# An Antibody Fv Against a Bacterial YCII-Related Protein

The target is a bacterial YCII-related domain-containing protein, possibly a single domain of a longer chain. Its binding site consists of an exposed helix, the loop that follows, and nearby residues from the strands and the N-terminus.

Target sequence: MAYFAVRYSYSDDPRLDEIRPEHRAFLGRLAESGSLQASGPYVDVKPASALLIFRADSADEVRSLLEDDPFQQHGLVAGIDVTEWNPVIGIFADQR

Starting Fv: VH: EVQLVESGAEVKKPGSSVKVSCKASGGSFSKDPLSWVRQAPGQGLEWMGRIVPLFDNIRYAQKFQGRVTITADESTSTAYMELSSLRSEDTAVYYCARTDVSIGSSALFYWGQGTTVTVSS VL: QSALTQPASVSGSLGQSVTISCTGTSSDVIFDLLVSWYQQHPGKAPNLMIYDGKRASGVSNRFSGSKSGNTASLTISGLQAEDEADYYCSSLTLGAHRVFGGGTKLTVL

Predicted structure:
Amino acid sequence: MAYFAVRYSYSDDPRLDEIRPEHRAFLGRLAESGSLQASGPYVDVKPASALLIFRADSADEVRSLLEDDPFQQHGLVAGIDVTEWNPVIGIFADQR
Amino acid sequence: EVQLVESGAEVKKPGSSVKVSCKASGGSFSKDPLSWVRQAPGQGLEWMGRIVPLFDNIRYAQKFQGRVTITADESTSTAYMELSSLRSEDTAVYYCARTDVSIGSSALFYWGQGTTVTVSS
Amino acid sequence: QSALTQPASVSGSLGQSVTISCTGTSSDVIFDLLVSWYQQHPGKAPNLMIYDGKRASGVSNRFSGSKSGNTASLTISGLQAEDEADYYCSSLTLGAHRVFGGGTKLTVL
């Protein structure tokens, strides 16, 4: 079990606003299950993108969990960068 | 089939603590979020917090932050809720309730029978 | 103060239909897709009836859930005496906290 930082880049597509409620519900389920630890958009970044923090066994597991995201299923995700992250200071370090 | 069995009723004095247990059988104890929900006499349901044992991931309702401690023992498939600095308004039935991640929903599918905690002098 | 608002009571006669509403009042609630409904008889634990618009296992098809905008609804058709109970809606906040509505007492006349 390790932490993973995800940079989730979105397409420049007006359908993002339409699908966002389903996307938020999807992330809400992952947060309730405990695998998604944090999620939020980067401020004033082009293309629109977000940081997600996961706990999982591997980067491939994180990619697999994200396959069910409505944004991905509607072709609204331009890129997914999954990097193992070692929280050494702060509230995530206290959870280790 | 999933079952949740809670510990027996308690009578406590103000200022003391109570620790309620919830023994789970069936399902996945480690993966399924387990919540504590209380109900004062004649009142509605009030969520207190939850634990996901696999991640040791715990959330507390703001109202109870600092007074509630939720833990889990995977070796016995038992969750615990401890409420400290008891007051008369903490008199309630305390339920444990569990999701079922295999269904892919956040709903509370399984409920314990409830533990009555009475706080009186 | 619940972020989900329910009427305090509703009533209906045997064989009629009733609808219980649940309205989201906070932008922090992930309302549209995560609403669940619970039935509670006096002295007993709550019982899941509807989750994500679906009936829970063993729940009569007289119970159905729907939603429109910030309002979810539980509809009970063909009212029976055993339907007299308290009903709660529930959802999650963005911080993965659970909220319950204040509850609705259903009286069967």

Every complex described here is a computed model, and every outcome is a prediction drawn from such models rather than a measurement. Binder residues carry H: or L: for the heavy or light chain and are numbered sequentially along each; residues without a prefix belong to the target.

In the starting design, CDR-L1 lies against Glu22, Ala25 and Arg29 of the helix. Both chains converge on Glu32, while CDR-H2 covers the loop and reaches Met1 and Arg55. Each variant is built on the running best, initially this design.

## H:V52L, H:N57D, H:R59W and L:L92Q

In CDR-H2, H:Val52 rests on Ser33, H:Asn57 grazes Gly34 and Gln37, and H:Arg59 just reaches Gln37. In CDR-L3, L:Leu92 lies against Glu32. With all four swapped, the variant underperforms the start in silico by a wide margin. It has no reliable docked arrangement, so the contacts cannot reveal which swap is responsible.

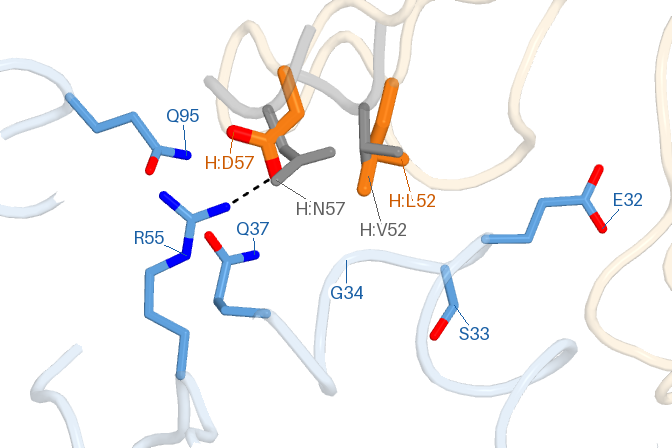
H:V52L and H:N57D near Glu32, Ser33, Gly34 and Gln37, with old side chains in gray, new ones in orange and target residues in blue. These views use one predicted model apiece and draw its polar contacts as dashes; some don't hold up in repeat predictions, and the text doesn't count them.

## L:D32N and L:L92Y

L:Asp32 of CDR-L1 brushes Pro21, and L:Leu92 contacts Glu32. This pair of swaps underperforms in silico, leaving the start as the running best. The asparagine settles against Glu22 and Ala25, and the tyrosine meets Gly28 instead of Glu32. L:Ile30 and L:Leu33 lose their packing against Ala25, suggesting that the new contacts come at the expense of useful nonpolar ones.

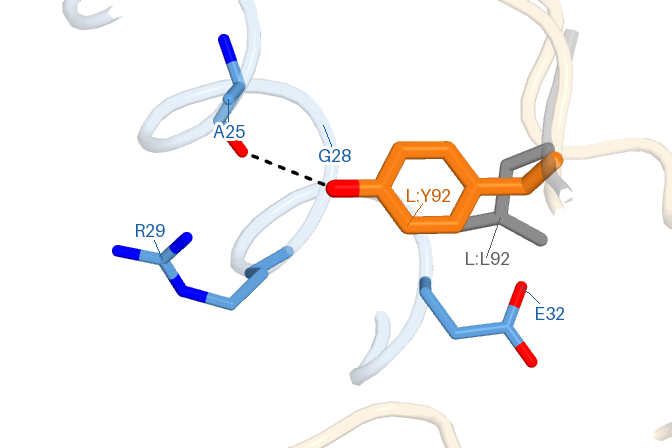
L:L92Y with target residues Ala25, Gly28, Arg29 and Glu32.

## H:R50T and H:S105A

H:Arg50 of CDR-H2 forms a salt bridge with Glu32 and hydrogen bonds to the backbone of Ala31 and Glu32. H:Ser105 of CDR-H3 has no lasting target contact. In silico, the variant outperforms the start and becomes the running best.

The threonine makes no steady contact, and the alanine lightly touches Arg29. Glu32 finds other partners: H:Arg59 lies against it and bonds to its backbone, while H:Ser106 exchanges packing for a hydrogen bond. This may compensate for the missing arginine, although the effects of the two swaps cannot be separated.

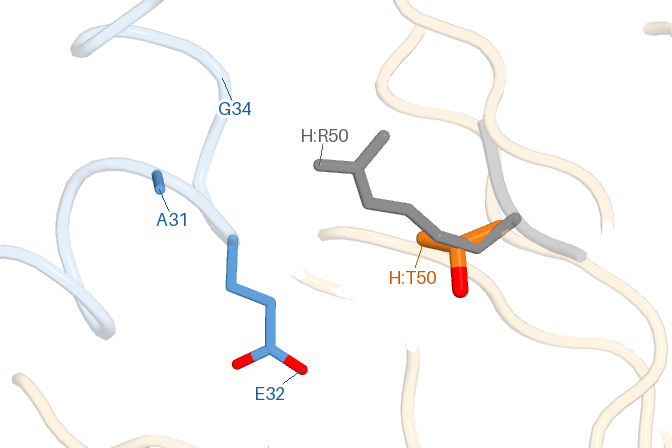
H:R50T beside Ala31, Glu32 and Gly34.

## H:S106N

H:Ser106 of CDR-H3 now hydrogen bonds to Glu32. Swapping it for asparagine gives a variant that underperforms the running best in silico and is set aside. The new side chain only skims Arg29 and Glu32. An amide can also donate hydrogen bonds, but the shorter hydroxyl probably suits the distance to this glutamate better.

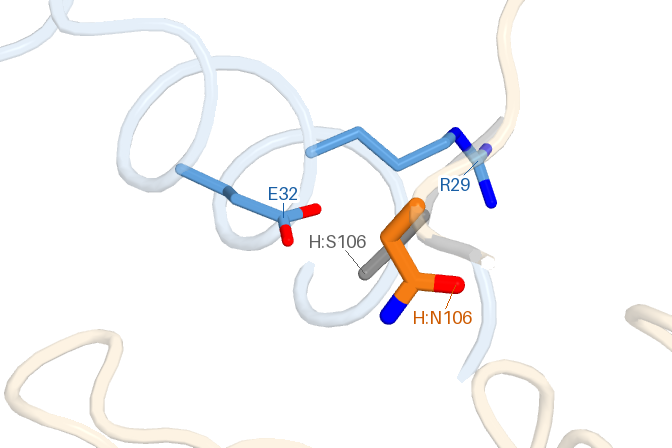
H:S106N with Arg29 and Glu32.

## H:F55Y

The ring of H:Phe55 in CDR-H2 sits against Met1, Gly34, Ser35 and Arg55, and its backbone hydrogen bonds to Arg55. Tyrosine outperforms it in silico and is carried forward. All those contacts persist, and Ser33 joins them. The added hydroxyl plausibly extends the ring's coverage of a fairly polar loop without disturbing its fit.

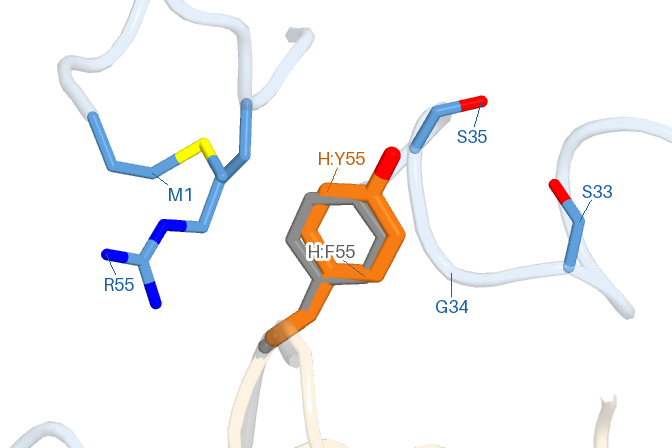
H:F55Y among Met1, Ser33, Gly34, Ser35 and Arg55.

## L:I30W

L:Ile30 of CDR-L1 makes only glancing contact with Arg24, Ala25 and Gly28 in the running best. The tryptophan variant performs about equally in silico and is not adopted. Its large ring merely grazes Arg24, so the extra bulk seems to be tolerated without finding a surface to cover.

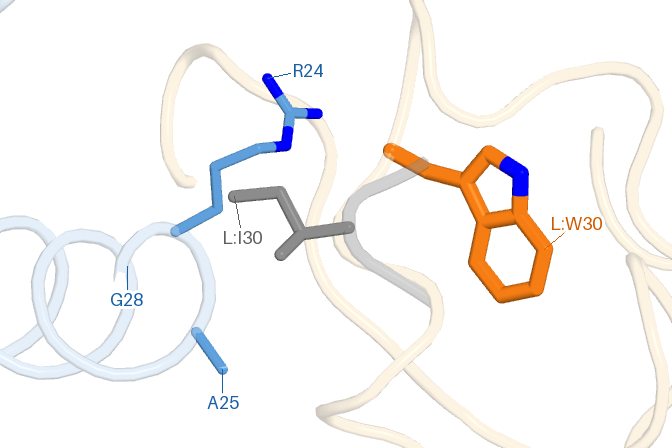
L:I30W near Arg24, Ala25 and Gly28.

## H:Y55F and H:T99A

H:Tyr55 covers Met1, Arg55 and the stretch from Ser33 to Ser35, while H:Thr99 of CDR-H3 just reaches Glu32. The double swap underperforms in silico, and neither change is kept. Phenylalanine gives up the Ser33 contact, and the alanine has no stable partner. The earlier comparison of these two rings suggests that the lost hydroxyl explains at least part of the decline.

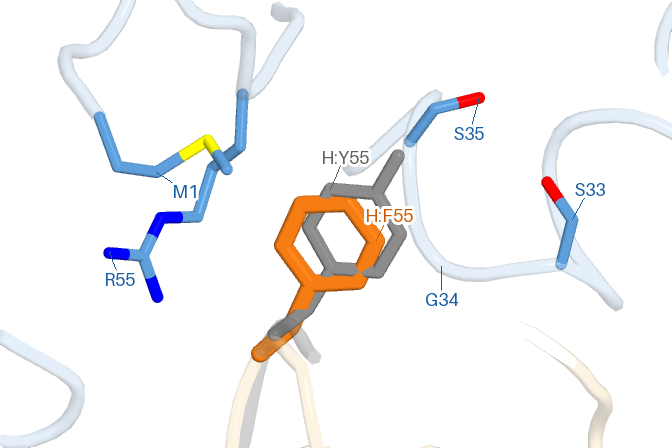
H:Y55F with Met1, Ser33, Gly34, Ser35 and Arg55.

## H:Y55Q, L:I30D, L:L34E and L:L94E

Besides H:Tyr55 on the loop, these swaps involve light-chain residues facing the helix. L:Leu34 rests on Ala25, Gly28 and Arg29; L:Ile30 skims Arg24, Ala25 and Gly28; and L:Leu94 brushes Arg24. The variant severely underperforms in silico and is discarded. No dependable pose emerges. Although arginines lie nearby, the new carboxylates may be poor substitutes for nonpolar packing, and losing the aromatic ring may add to the cost.

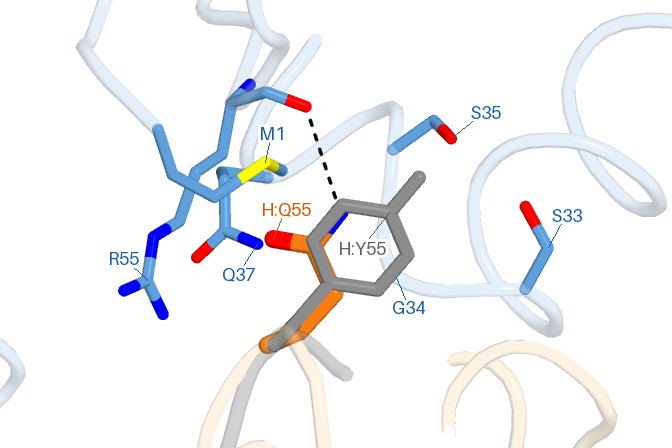
H:Y55Q near Met1, Ser33, Gly34, Ser35, Gln37 and Arg55.

## H:T50R, H:N57D, H:G104D and L:V35L

Neither H:Thr50 nor L:Val35 steadily contacts the target. H:Asn57 now lies against Gly34, and H:Gly104 of CDR-H3 grazes Arg29. Together the swaps outperform the running best in silico, and all four are carried forward.

H:Arg50 recovers its salt bridge with Glu32 and its bonds to the target backbone. H:Asp57 hydrogen bonds to Gln37, and H:Asp104 lies along Arg29 in a salt bridge, with H:Ala105 also pressing on that arginine. L:Leu35 has no lasting contact. Meanwhile, H:Arg59 releases Glu32 and H:Tyr55 loses its packing against Ser33. Better pairing of charges is a likely reason for the gain, but no single swap can be credited.

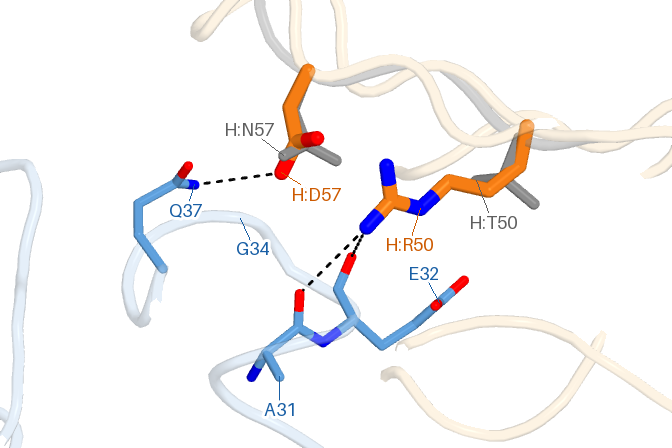
H:N57D and H:T50R with Ala31, Glu32, Gly34 and Gln37.

## L:L33G

L:Leu33 of CDR-L1 covers Pro21, Glu22 and Ala25. Removing its side chain leaves performance in silico essentially unchanged, and the running best keeps leucine. The glycine backbone hydrogen bonds to Arg29, while L:Asp32 comes to rest on Pro21. These new contacts may offset the lost packing.

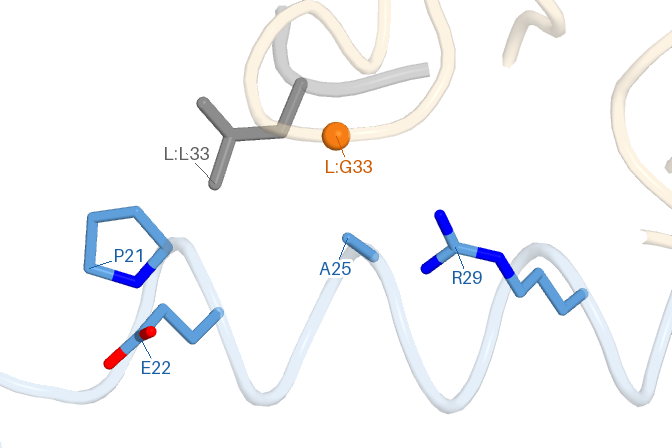
L:L33G beside Pro21, Glu22, Ala25 and Arg29.

## H:R50L, H:Y55L, L:F31R and L:D52F

H:Arg50 pairs with Glu32, and L:Asp52 of CDR-L2 pairs with Arg29. H:Tyr55 covers the loop, while L:Phe31 lies against Arg24 and Gly28. In silico this combination greatly underperforms, and it is dropped. The binder cannot be placed with confidence. Removing salt bridges and aromatic packing at once probably strips too much from the interface, though the share of each is unknown.

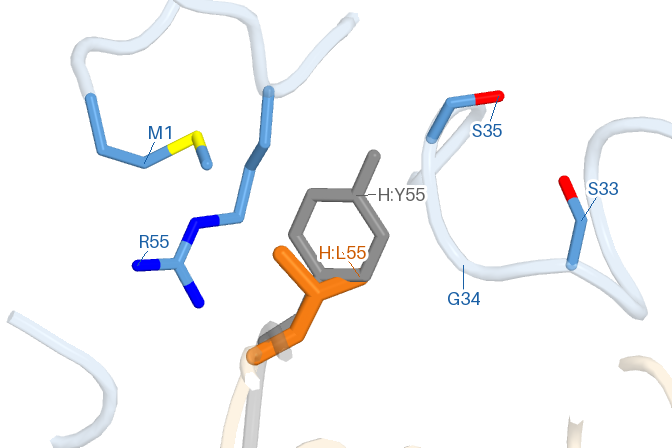
H:Y55L, laid onto the earlier design's pose, with Met1, Ser33, Gly34, Ser35 and Arg55.

## H:A105G

H:Ala105 sits against Arg29, and this swap removes only its methyl group. The variant underperforms in silico by a large margin, so alanine stays. Glycine makes only faint contact with Arg29 and Glu32. In addition, H:Asp104 loses its packing against Arg29, and L:Leu33 its packing against Pro21. The methyl group may both supply contact and restrain CDR-H3, which glycine would leave more flexible.

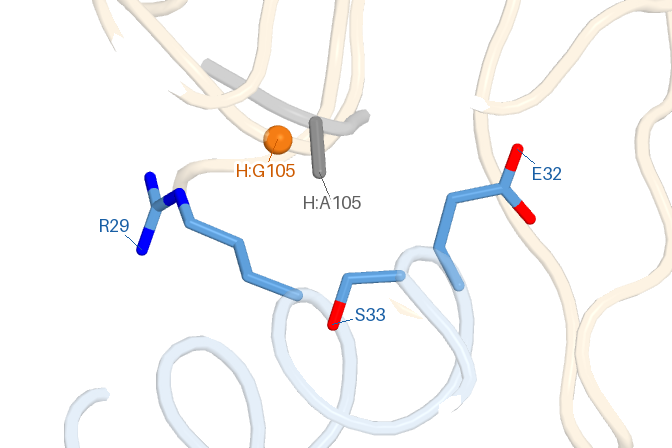
H:A105G near Arg29, Glu32 and Ser33.

## H:P33Y and H:D104Y

H:Pro33 of CDR-H1 abuts Glu32, and H:Asp104 holds Arg29 through packing and charge. With tyrosine at both positions, the design heavily underperforms in silico and is not retained. Its placement on the target is uncertain. Tyrosine cannot replace the salt bridge, and a large ring in place of proline may crowd Glu32; either could contribute.

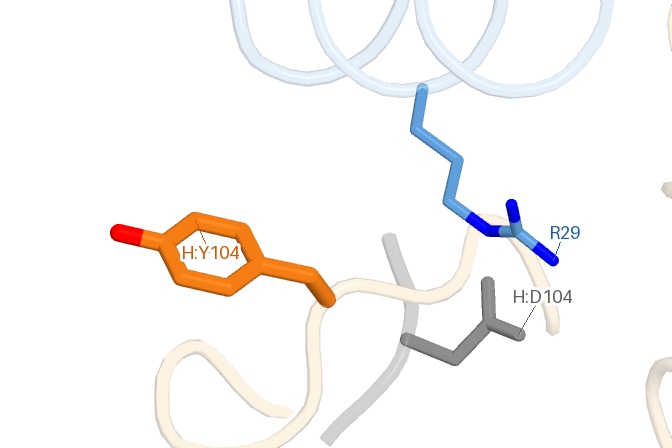
H:D104Y, laid onto the earlier design's pose, beside Arg29.

## H:D104G and L:L33S

Here the swaps replace H:Asp104, a partner of Arg29, and L:Leu33, which touches Pro21, Glu22 and Ala25. The result underperforms in silico, and the running best stands.

The serine hydrogen bonds to Arg29, but the glycine hardly reaches it, and H:Ala105 no longer presses against it. L:Phe31 loses its packing against Arg24 and Gly28, while L:Ile30 gains Ala25 and L:Ala96 gains Ala31. Since removing the L:Leu33 side chain is tolerated on its own, the lost aspartate is the likelier cause, although serine is not tested separately.

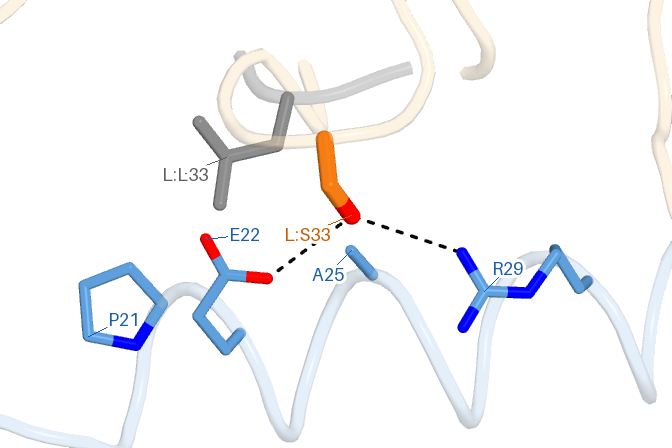
L:L33S with Pro21, Glu22, Ala25 and Arg29.

## H:D57N and L:L34K

H:Asp57 hydrogen bonds to Gln37, and L:Leu34 of CDR-L1 spans Ala25, Gly28 and Arg29. This variant underperforms sharply in silico and is rejected.

The asparagine only brushes Gly34 and Gln37. The lysine lies against Arg29, bringing like charges together, and H:Asp104 loses both its salt bridge and its packing there. L:Phe31 also leaves Arg24, while L:Ile30 and L:Ala96 pick up Ala25 and Ala31, respectively. Repulsion around Arg29 is a plausible cause, with the lost Gln37 bond possibly adding to it.

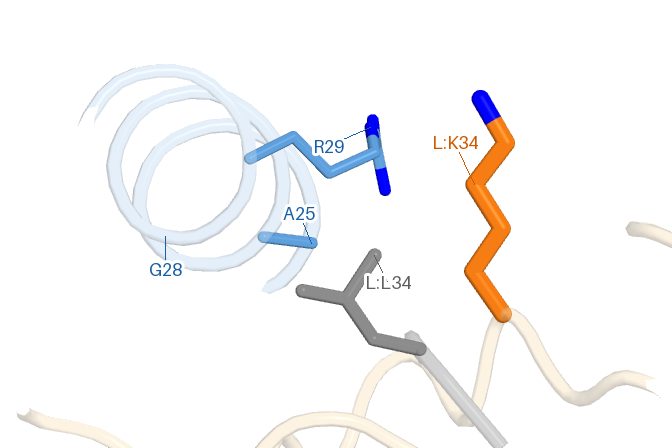
L:L34K beside Ala25, Gly28 and Arg29.

## H:K31L, H:R50V, H:Y55H and H:D104E

H:Lys31 of CDR-H1 grazes Ser33, H:Tyr55 covers the loop, and H:Arg50 and H:Asp104 pair with Glu32 and Arg29, respectively. Swapping all four yields a design that greatly underperforms in silico and goes no further. No trustworthy pose is obtained. Glutamate preserves a charge and histidine a ring, but the contacts cannot show whether either would be acceptable alone.

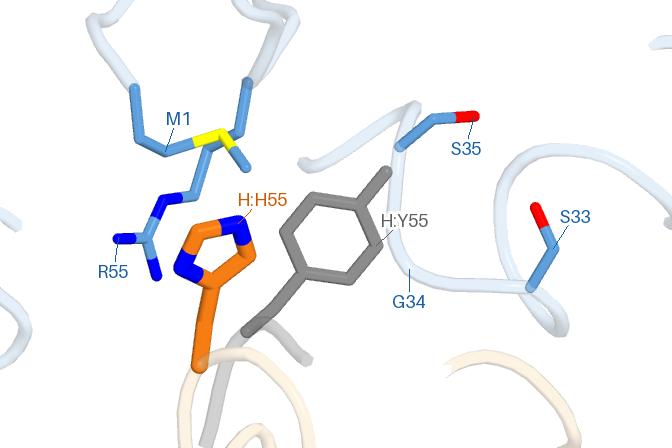
H:Y55H, laid onto the earlier design's pose, among Met1, Ser33, Gly34, Ser35 and Arg55.

## H:R50Y and H:Y55Q

Both swaps fall in CDR-H2, where H:Arg50 engages Ala31 and Glu32 and H:Tyr55 meets Met1, Gly34, Ser35 and Arg55. In silico, the pair underperforms the running best by a wide margin and is left behind. The complex has no well-defined arrangement. Because an earlier running best manages with threonine at H:50, the new bulk there or the missing ring at H:55 may matter more than the lost charge.

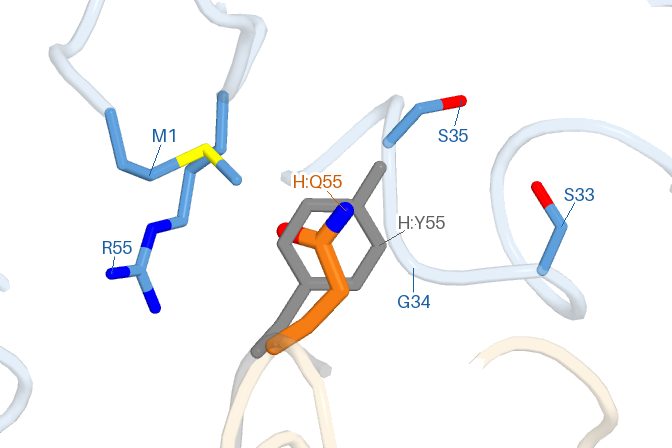
H:Y55Q, laid onto the earlier design's pose, near Met1, Ser33, Gly34, Ser35 and Arg55.

## The resulting design

The overall best is the variant produced by H:T50R, H:N57D, H:G104D and L:V35L. It differs from the start by H:F55Y, H:N57D, H:G104D, H:S105A and L:V35L, with H:Arg50 restored. It far outperforms the start in silico, and its interface is predicted with confidence.

Final Fv: VH: EVQLVESGAEVKKPGSSVKVSCKASGGSFSKDPLSWVRQAPGQGLEWMGRIVPLYDDIRYAQKFQGRVTITADESTSTAYMELSSLRSEDTAVYYCARTDVSIDASALFYWGQGTTVTVSS VL: QSALTQPASVSGSLGQSVTISCTGTSSDVIFDLLLSWYQQHPGKAPNLMIYDGKRASGVSNRFSGSKSGNTASLTISGLQAEDEADYYCSSLTLGAHRVFGGGTKLTVL

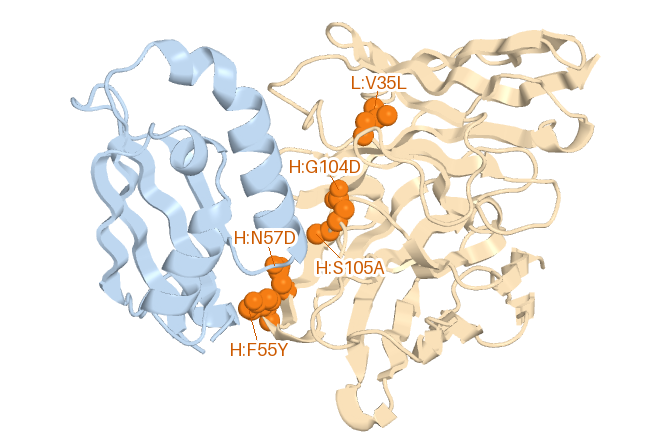
The whole final complex, with the target in pale blue, the binder in pale orange and side chains that differ from the start as orange spheres.

## What this target wants from a binder

The predictions favor complementary charges around Arg29 and Glu32, supported by close packing. Arg29 is met by the acidic H:Asp104 and L:Asp52 and the nonpolar H:Ala105 and L:Leu34. Glu32 is met by H:Arg50, with H:Pro33 and L:Leu92 alongside, although other hydrogen-bond donors appear able to stand in for that arginine. Nearby, serine is favored over asparagine at H:106.

Over Met1, Gly34, Ser35 and Arg55, the models favor an aromatic ring at H:55, with tyrosine ahead of phenylalanine, while aspartate at H:57 provides a partner for Gln37. Single swaps support the preferences at H:55, H:105 and H:106; the others rest on combined swaps and modeled contacts. L:30 and L:33 appear more forgiving.

The predictions argue against glycine at H:105 and, less directly, against a charge at L:34, tyrosine at H:33 or L:92, and combinations that remove the H:55 tyrosine or the acidic partners of Arg29.